The target is a hemerythrin-like domain-containing protein from Rhodospirillales, and the sequence used here may represent a single domain of it. The site is a helical surface that mixes aliphatic side chains with charged and polar ones, and the binder is a nanobody (VHH). All structures and binding effects described here, however plausible, come from computation and have not been measured.

Target sequence: MPITWREQMSVGIEEVDNDHRRLIDIINDFENSAQRGGGQVPDENMRSTLRRLQQYARDHFAREEKMQGKAQYAGMAENRIQHVLLLDSLNDFIVRFGEGKLGPGKVATDKMTEFLRRWLVDHILKVDLKMKGQIKLSG

Starting nanobody sequence: EVQLVESGGGLVQPGGSLRLSCAASGGTSSIKAMGWFRQAPGKEREFVAAITLRYGVTAYADSVKGRFTISADNSKNTAYLQMNSLKPEDTAVYYCAKHTDGDTFDWGQGTLVTVSS

Predicted complex (target, then binder):
């Protein structure tokens, strides 16, 4: 089932919300590829998705952190640490994938789907939503 | 109880270097990440750098990239901040912070860095 954008995911800042929509698109695109491939995604496409996610996450965290600094968001210190932990978990998954520790094709694809969805939930729902109503930058 | 102790602050001329240490002692929770923040007089506390202890993933504020390096020694539960090419705007109290397996977030007491002619 694709992830659908919902209003309760909004943090009240359009640029951040657009980044979150793009992240959802990356995850939905991967799951679509898995469905078209009978539950399996080729290793090259797995690597490509992880590279896209890694670069996107770095760019998105930088934009969000800049806006939090401008807004003097009180949760900024903990948020910065949690962003580094989210990048570390992504690195952990990339390492396990590269070492062949995810299992055969369909099993590895299922583990990546689970990882991507959990990473999104931990990022948006557990970290970024805490700033909703706390930011004064948006007009 | 886990305590964070910063050290290494002091007075240094512009262009100089300092190395800050943050040692965690006591406690039973494993530390997942450590970071450095700073607060200049009359300003908000701002992020400087962070490192994860598992894979060494780092992040830096734009204002310190290329000049500051964060590192960690897991065997000593210690994070280090090497500060090179120091500028007067780096003058601040530098605070260490940690994040643990139990999702606790704690601060140290701070160490003063003054960059002045």

Residues are numbered sequentially along each chain, not by an antibody scheme. The site runs from target A77 to V95, with I81, V84, L85 and L87 as its main hydrophobic residues, E78, D88 and D92 as its acids, and R80 as a basic residue. In the starting model, CDR2 of the binder lies against the D88 and D92 end, CDR1 touches L85, and CDR3 and the framework cover the A77 to I81 end. Every replacement is made in the binder and compared with the parent, the best design up to that point.

R54Y, in CDR2, makes the modelled interaction weaker. Binder R54 forms a salt bridge with target D92, whereas tyrosine only grazes target D88. The loss of a positive charge beside these acids probably accounts for the result, and the starting design remains the parent.

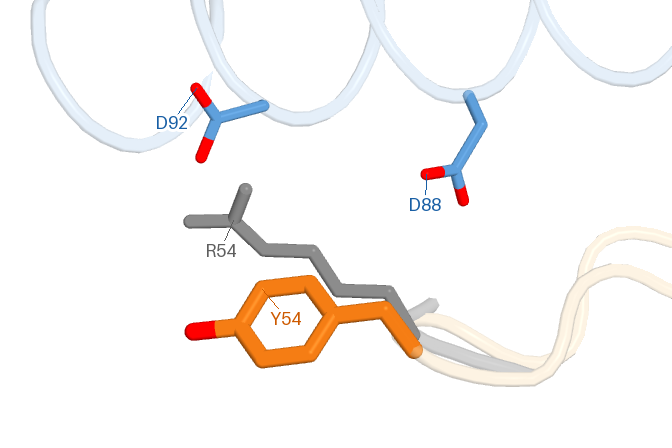
R54Y is shown near target D88 and D92, with the old side chain in gray, the new one in orange and target residues in blue. These views use one predicted model apiece and draw its polar contacts as dashes; the discussion ignores those that don't recur across predictions.

With G56Y, also in CDR2, the modelled interaction is essentially unchanged. Glycine has only marginal contact with target D88, and tyrosine does no more. The added ring appears to find no surface to cover, and it is not retained.

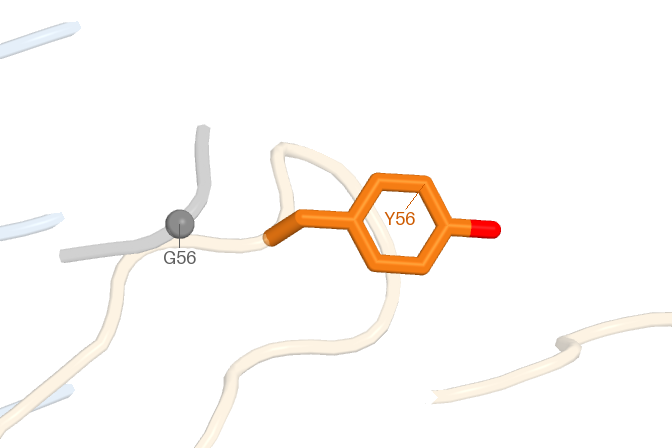
G56Y is shown with no target residue near enough to be drawn.

The CDR2 replacement Y55V leaves the modelled interaction about the same. Binder Y55 packs against target D88 and D92, hydrogen bonds to D92 and makes a backbone hydrogen bond with D88. Valine keeps only the packing on D88, but binder R54 gains a salt bridge to D88 and packs against D92. These gains may offset the lost hydrogen bonds. The parent keeps Y55.

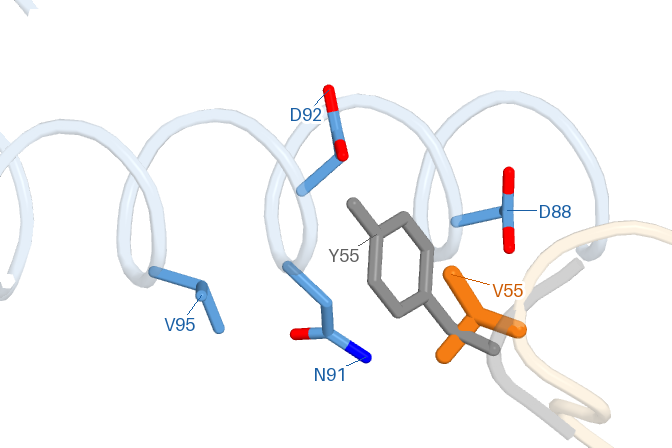
Y55V is shown with target D88, N91, D92 and V95.

The modelled interaction weakens with A33F, in CDR1. Alanine rests on target L85, and phenylalanine reaches both L85 and I81. Around it, binder F47 gains target A77 and I81 and binder Y55 gains N91, while binder F37, T52 and H99 lose A77, L85 and I81, respectively. The ring may therefore displace existing packing more than it adds to it, and the variant is set aside.

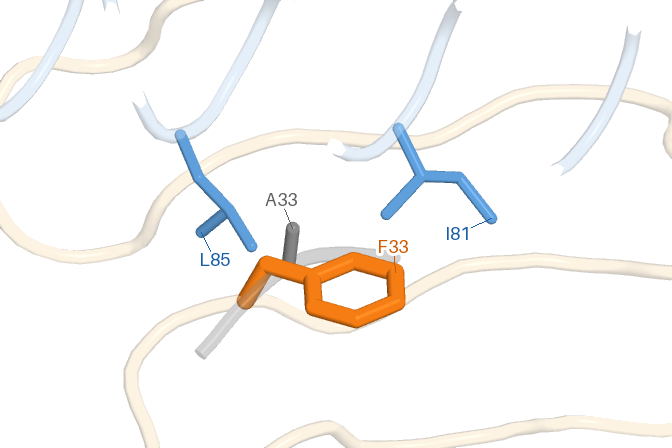
A33F is shown with target I81 and L85.

F105N, in CDR3, gives a weaker modelled interaction. Binder F105 covers target A77, E78 and I81, but asparagine makes no lasting contact, and binder K32 and T52 also come away from target L85. A short, neutral amide seems to offer nothing in return for the aromatic packing it removes, so F105 stays.

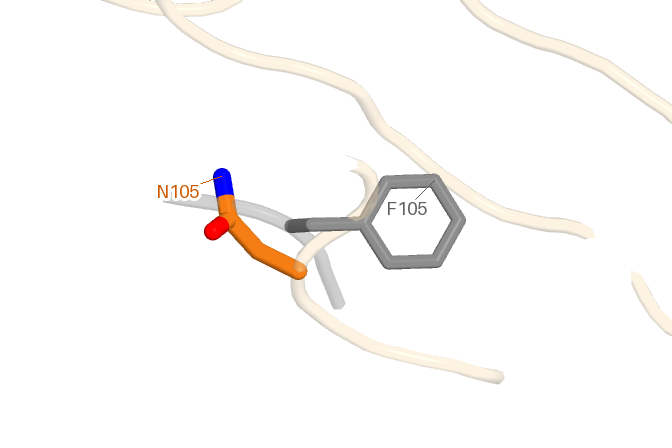
F105N is shown with the old binder superposed on the new pose and no target residue close enough to draw.

Y55K has no appreciable effect on the modelled interaction. Lysine still packs against target D88, and it exchanges the tyrosine's hydrogen bonds and D92 packing for a salt bridge to D92. In this parent, the charge pair appears to be a roughly even trade, and it is not adopted.

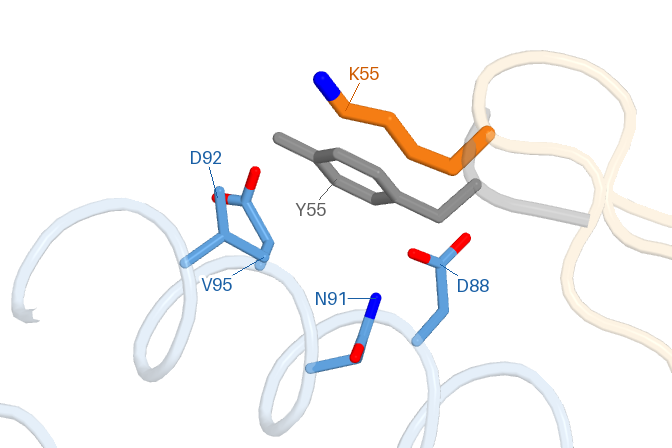
Y55K is shown with target D88, N91, D92 and V95.

V57I, in CDR2, makes the modelled interaction stronger. Valine packs on target V84 and D88, whereas isoleucine packs on L87, D88 and N91. Binder R54 also adds a salt bridge to D88 and packing against D92. The extra carbon plausibly extends the hydrophobic contact along the helix and helps seat the loop against the acids. This variant becomes the parent.

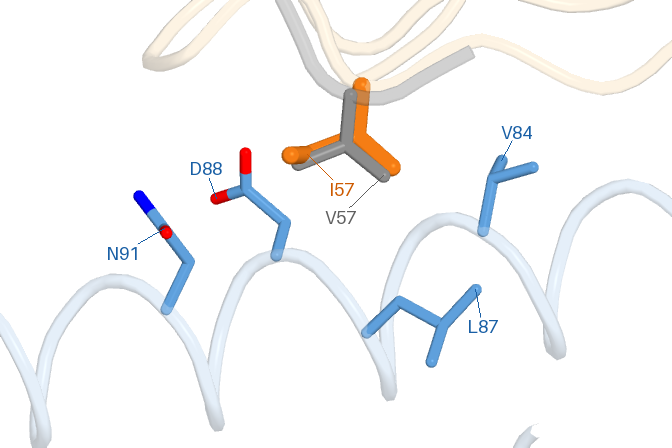
V57I is shown with target V84, L87, D88 and N91.

When Y55K is made in the V57I parent, the modelled interaction becomes much weaker. Lysine packs against target D88 and D92 and forms a salt bridge with D92, while the tyrosine's hydrogen bonds are again lost. These contacts resemble those of the earlier lysine variant and do not explain the large difference in outcome. A replacement tolerated in one parent evidently need not be tolerated in the next, and Y55 is kept.

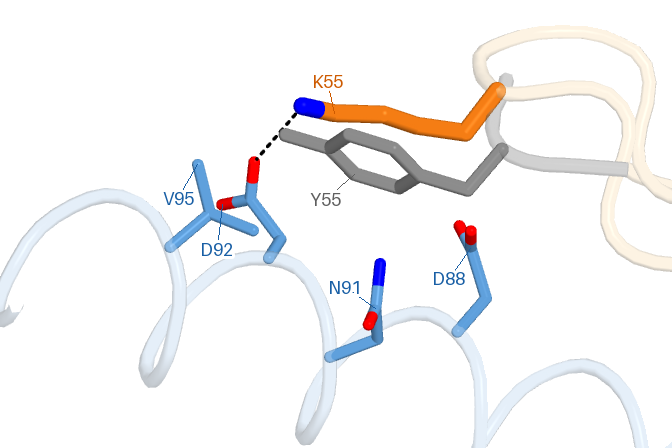
Y55K in the V57I parent is shown with target D88, N91, D92 and V95.

I57Q weakens the modelled interaction sharply. Glutamine retains the contact with target D88 but gives up L87 and N91, and binder R54 loses the D88 salt bridge and D92 packing that arrived with isoleucine. Taken with V57I, this suggests that a branched hydrophobic side chain here supports the neighboring charge pairs in a way that a flexible polar one cannot. The parent retains I57.

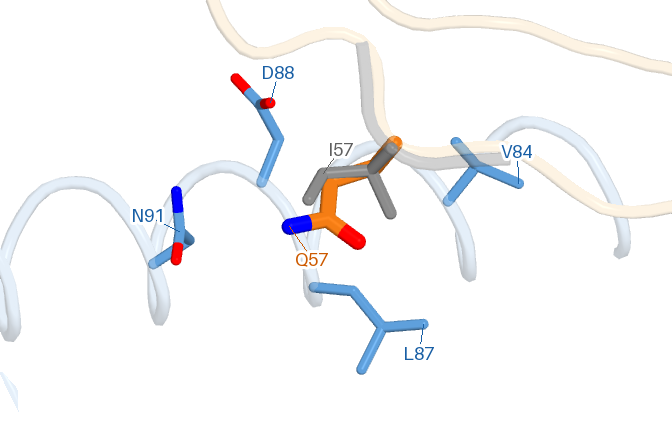
I57Q is shown with target V84, L87, D88 and N91.

The modelled interaction holds about steady with T58Y, in CDR2. Threonine and tyrosine both merely brush target V84. As at position 56, a larger side chain brings no new packing, and the parent is unchanged.

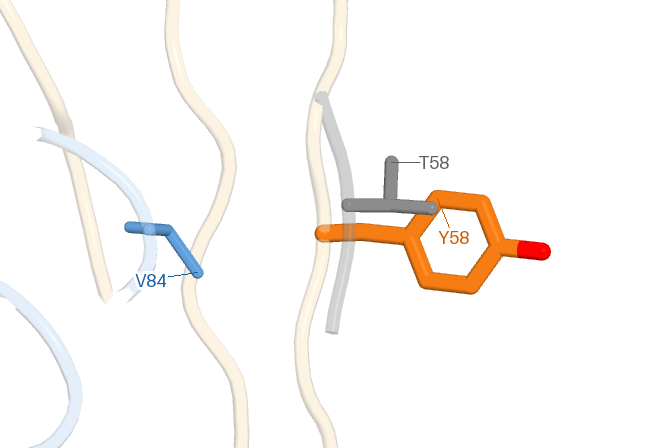
T58Y is shown with target V84.

F105K produces little change in the modelled interaction. The ring's packing on target A77, E78 and I81 gives way to a salt bridge with E78. Binder F47 picks up target A77 and binder Y55 picks up N91 and V95, while binder K32 leaves L85 and binder W107 leaves A77. The charge pair may supply the compensation that asparagine lacked, although the two were tested in different parents. F105 is retained.

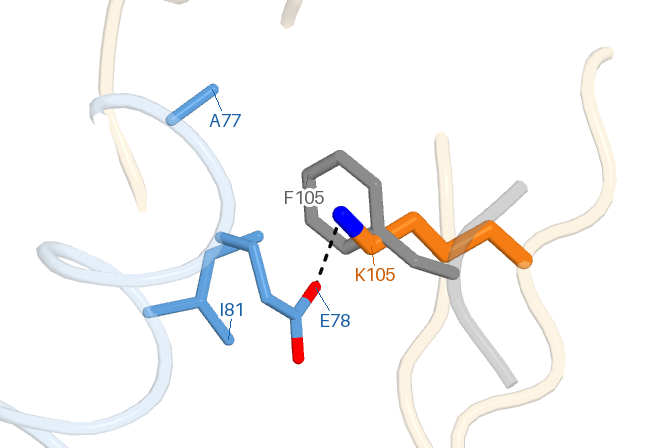
F105K is shown with target A77, E78 and I81.

K32E, in CDR1, leads to a far weaker modelled interaction. Binder K32 packs against target L85, but the glutamate variant cannot be placed reliably on the target, so its contacts are unknown. Repulsion from this acid-rich surface is a plausible cause, particularly since F105K loses the same L85 contact without a comparable penalty. The replacement is dropped.

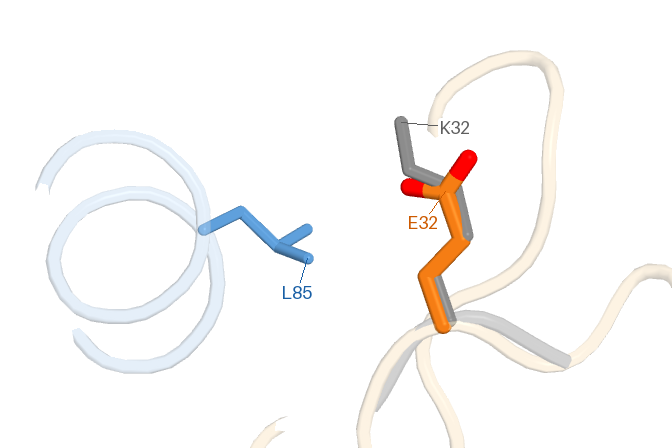
K32E is shown with target L85, with the variant superposed on the earlier design's pose.

With G35W, in CDR1, the modelled interaction gets weaker. Glycine lies just within reach of target I81, whereas tryptophan packs against E78, I81, Q82 and L85 in a different binding pose. The indole may be too large for the original arrangement, so that its contacts come at the cost of repositioning the nanobody. The parent keeps glycine.

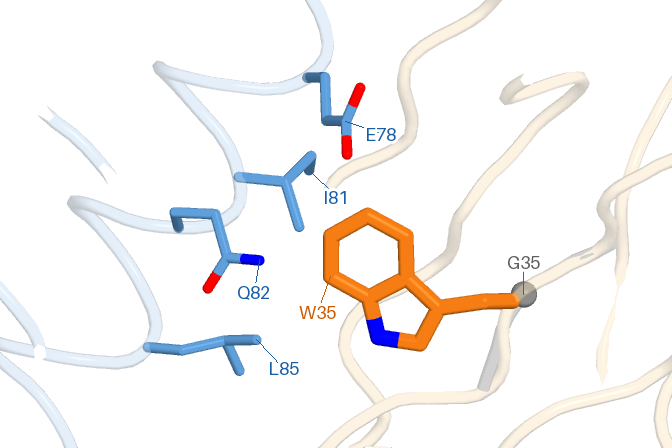
G35W is shown with target E78, I81, Q82 and L85, with the old binder superposed on the new pose.

R54Y, now made in the V57I parent, greatly weakens the modelled interaction. Here arginine forms salt bridges with both target D88 and D92 and packs against D92, and the tyrosine variant has no dependable pose. The penalty exceeds that in the starting design, consistent with arginine having taken on a larger role. R54 stays in place.

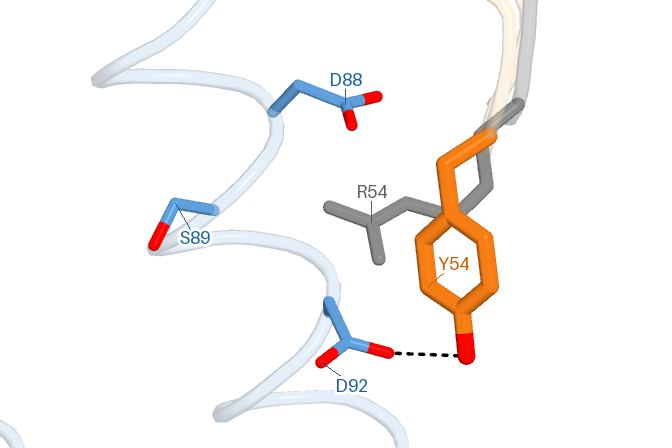
R54Y in the V57I parent is shown with target D88, S89 and D92.

The modelled interaction grows stronger with H99R, in CDR3. In the parent, histidine packs on target I81, Q82 and L85 and hydrogen bonds to Q82. Arginine keeps I81 and trades the rest for a salt bridge with E78. Binder F47 gains target A77 and I81 and binder Y55 gains N91, while binder K32 and A33 leave L85 and binder F37 leaves A77. Arginine probably suits this spot because its aliphatic stem can lie on I81 while its charged tip reaches the acid. The parent is now V57I+H99R.

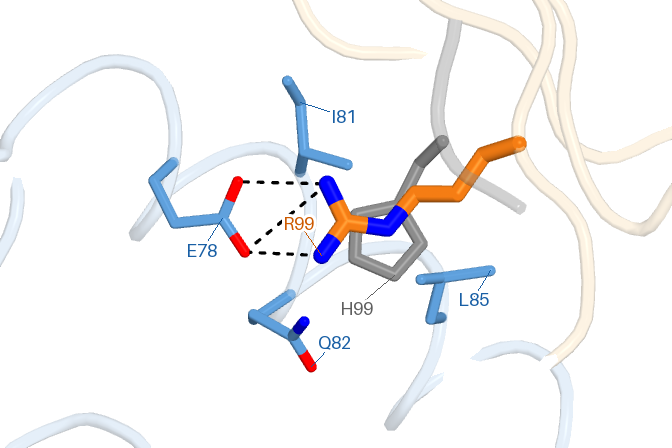
H99R is shown with target E78, I81, Q82 and L85.

R54A makes the modelled interaction much weaker. Alanine scarcely reaches target D88, and the salt bridges to D88 and D92 disappear. The effect spreads across the site: binder D62 loses its salt bridge to target R80, binder F47 loses I81 and gains R80, and binder A33 and F37 return to L85 and A77. Since both a small and a large neutral residue fare poorly, the long, positively charged side chain is probably what matters at position 54. The variant is not carried forward.

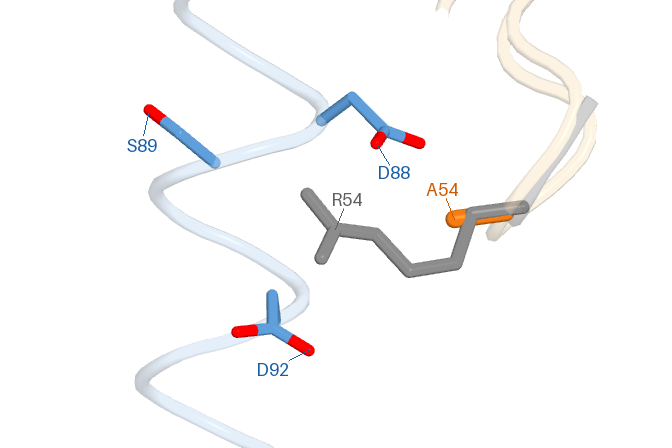
R54A is shown with target D88, S89 and D92.

A50F, in CDR2, strengthens the modelled interaction. Alanine makes only glancing contact with target I81, whereas phenylalanine packs against it, with no other contact gained or lost. The ring probably fills available space over this hydrophobic residue without disturbing its neighbors, unlike the large side chains at positions 33 and 35. The replacement is kept.

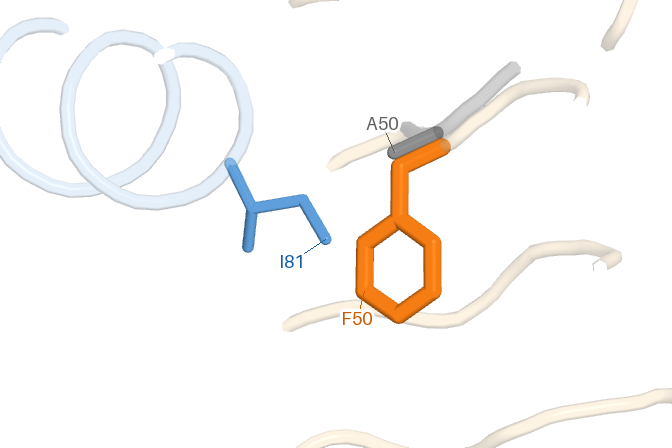
A50F is shown with target I81.

The best design overall is A50F+V57I+H99R. Its modelled interaction is much stronger than that of the starting nanobody, and its interface is predicted with confidence.

Final nanobody sequence: EVQLVESGGGLVQPGGSLRLSCAASGGTSSIKAMGWFRQAPGKEREFVAFITLRYGITAYADSVKGRFTISADNSKNTAYLQMNSLKPEDTAVYYCAKRTDGDTFDWGQGTLVTVSS

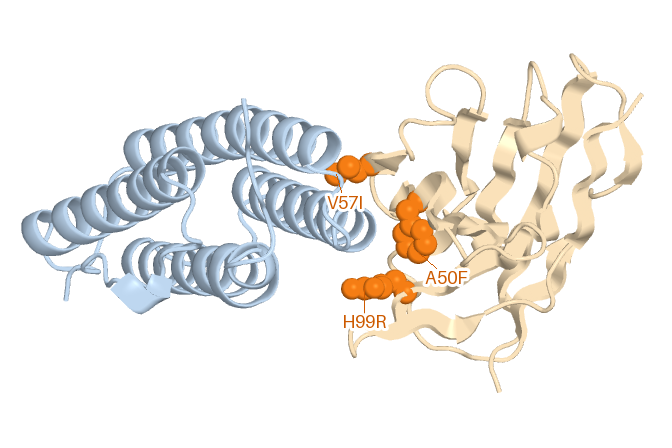
The final complex is shown with the target in pale blue, the binder in pale orange and the side chains that differ from the start as orange spheres.

The predictions favor a binder that covers the hydrophobic residues of this helical face and places positive charge against the acids at both ends. At one end, R54 pairs with target D88 and D92, supported by hydrogen bonds from binder T52 to D88 and from Y55 to D92, with the Y55 ring extending to N91 and V95. Position 57 is best served by isoleucine, which in the final model lies on target V84, L87 and D88. At the other end, R99 pairs with target E78, and binder F47, F50 and F105 join it around I81. The framework contributes further through binder Y60 and D62, which meet target R80 with a backbone hydrogen bond and a salt bridge, respectively.

The predictions disfavor neutral residues at binder position 54, a polar residue at 57, an acid at 32, and lysine at 55 once I57 is present. Position 105 accommodates aromatic packing or a charge pair with target E78, but not a short amide that offers neither. Added aromatic bulk is predicted to help at position 50, to make little difference at 56 and 58, and to weaken the interaction at 33 and 35, where it rearranges the interface.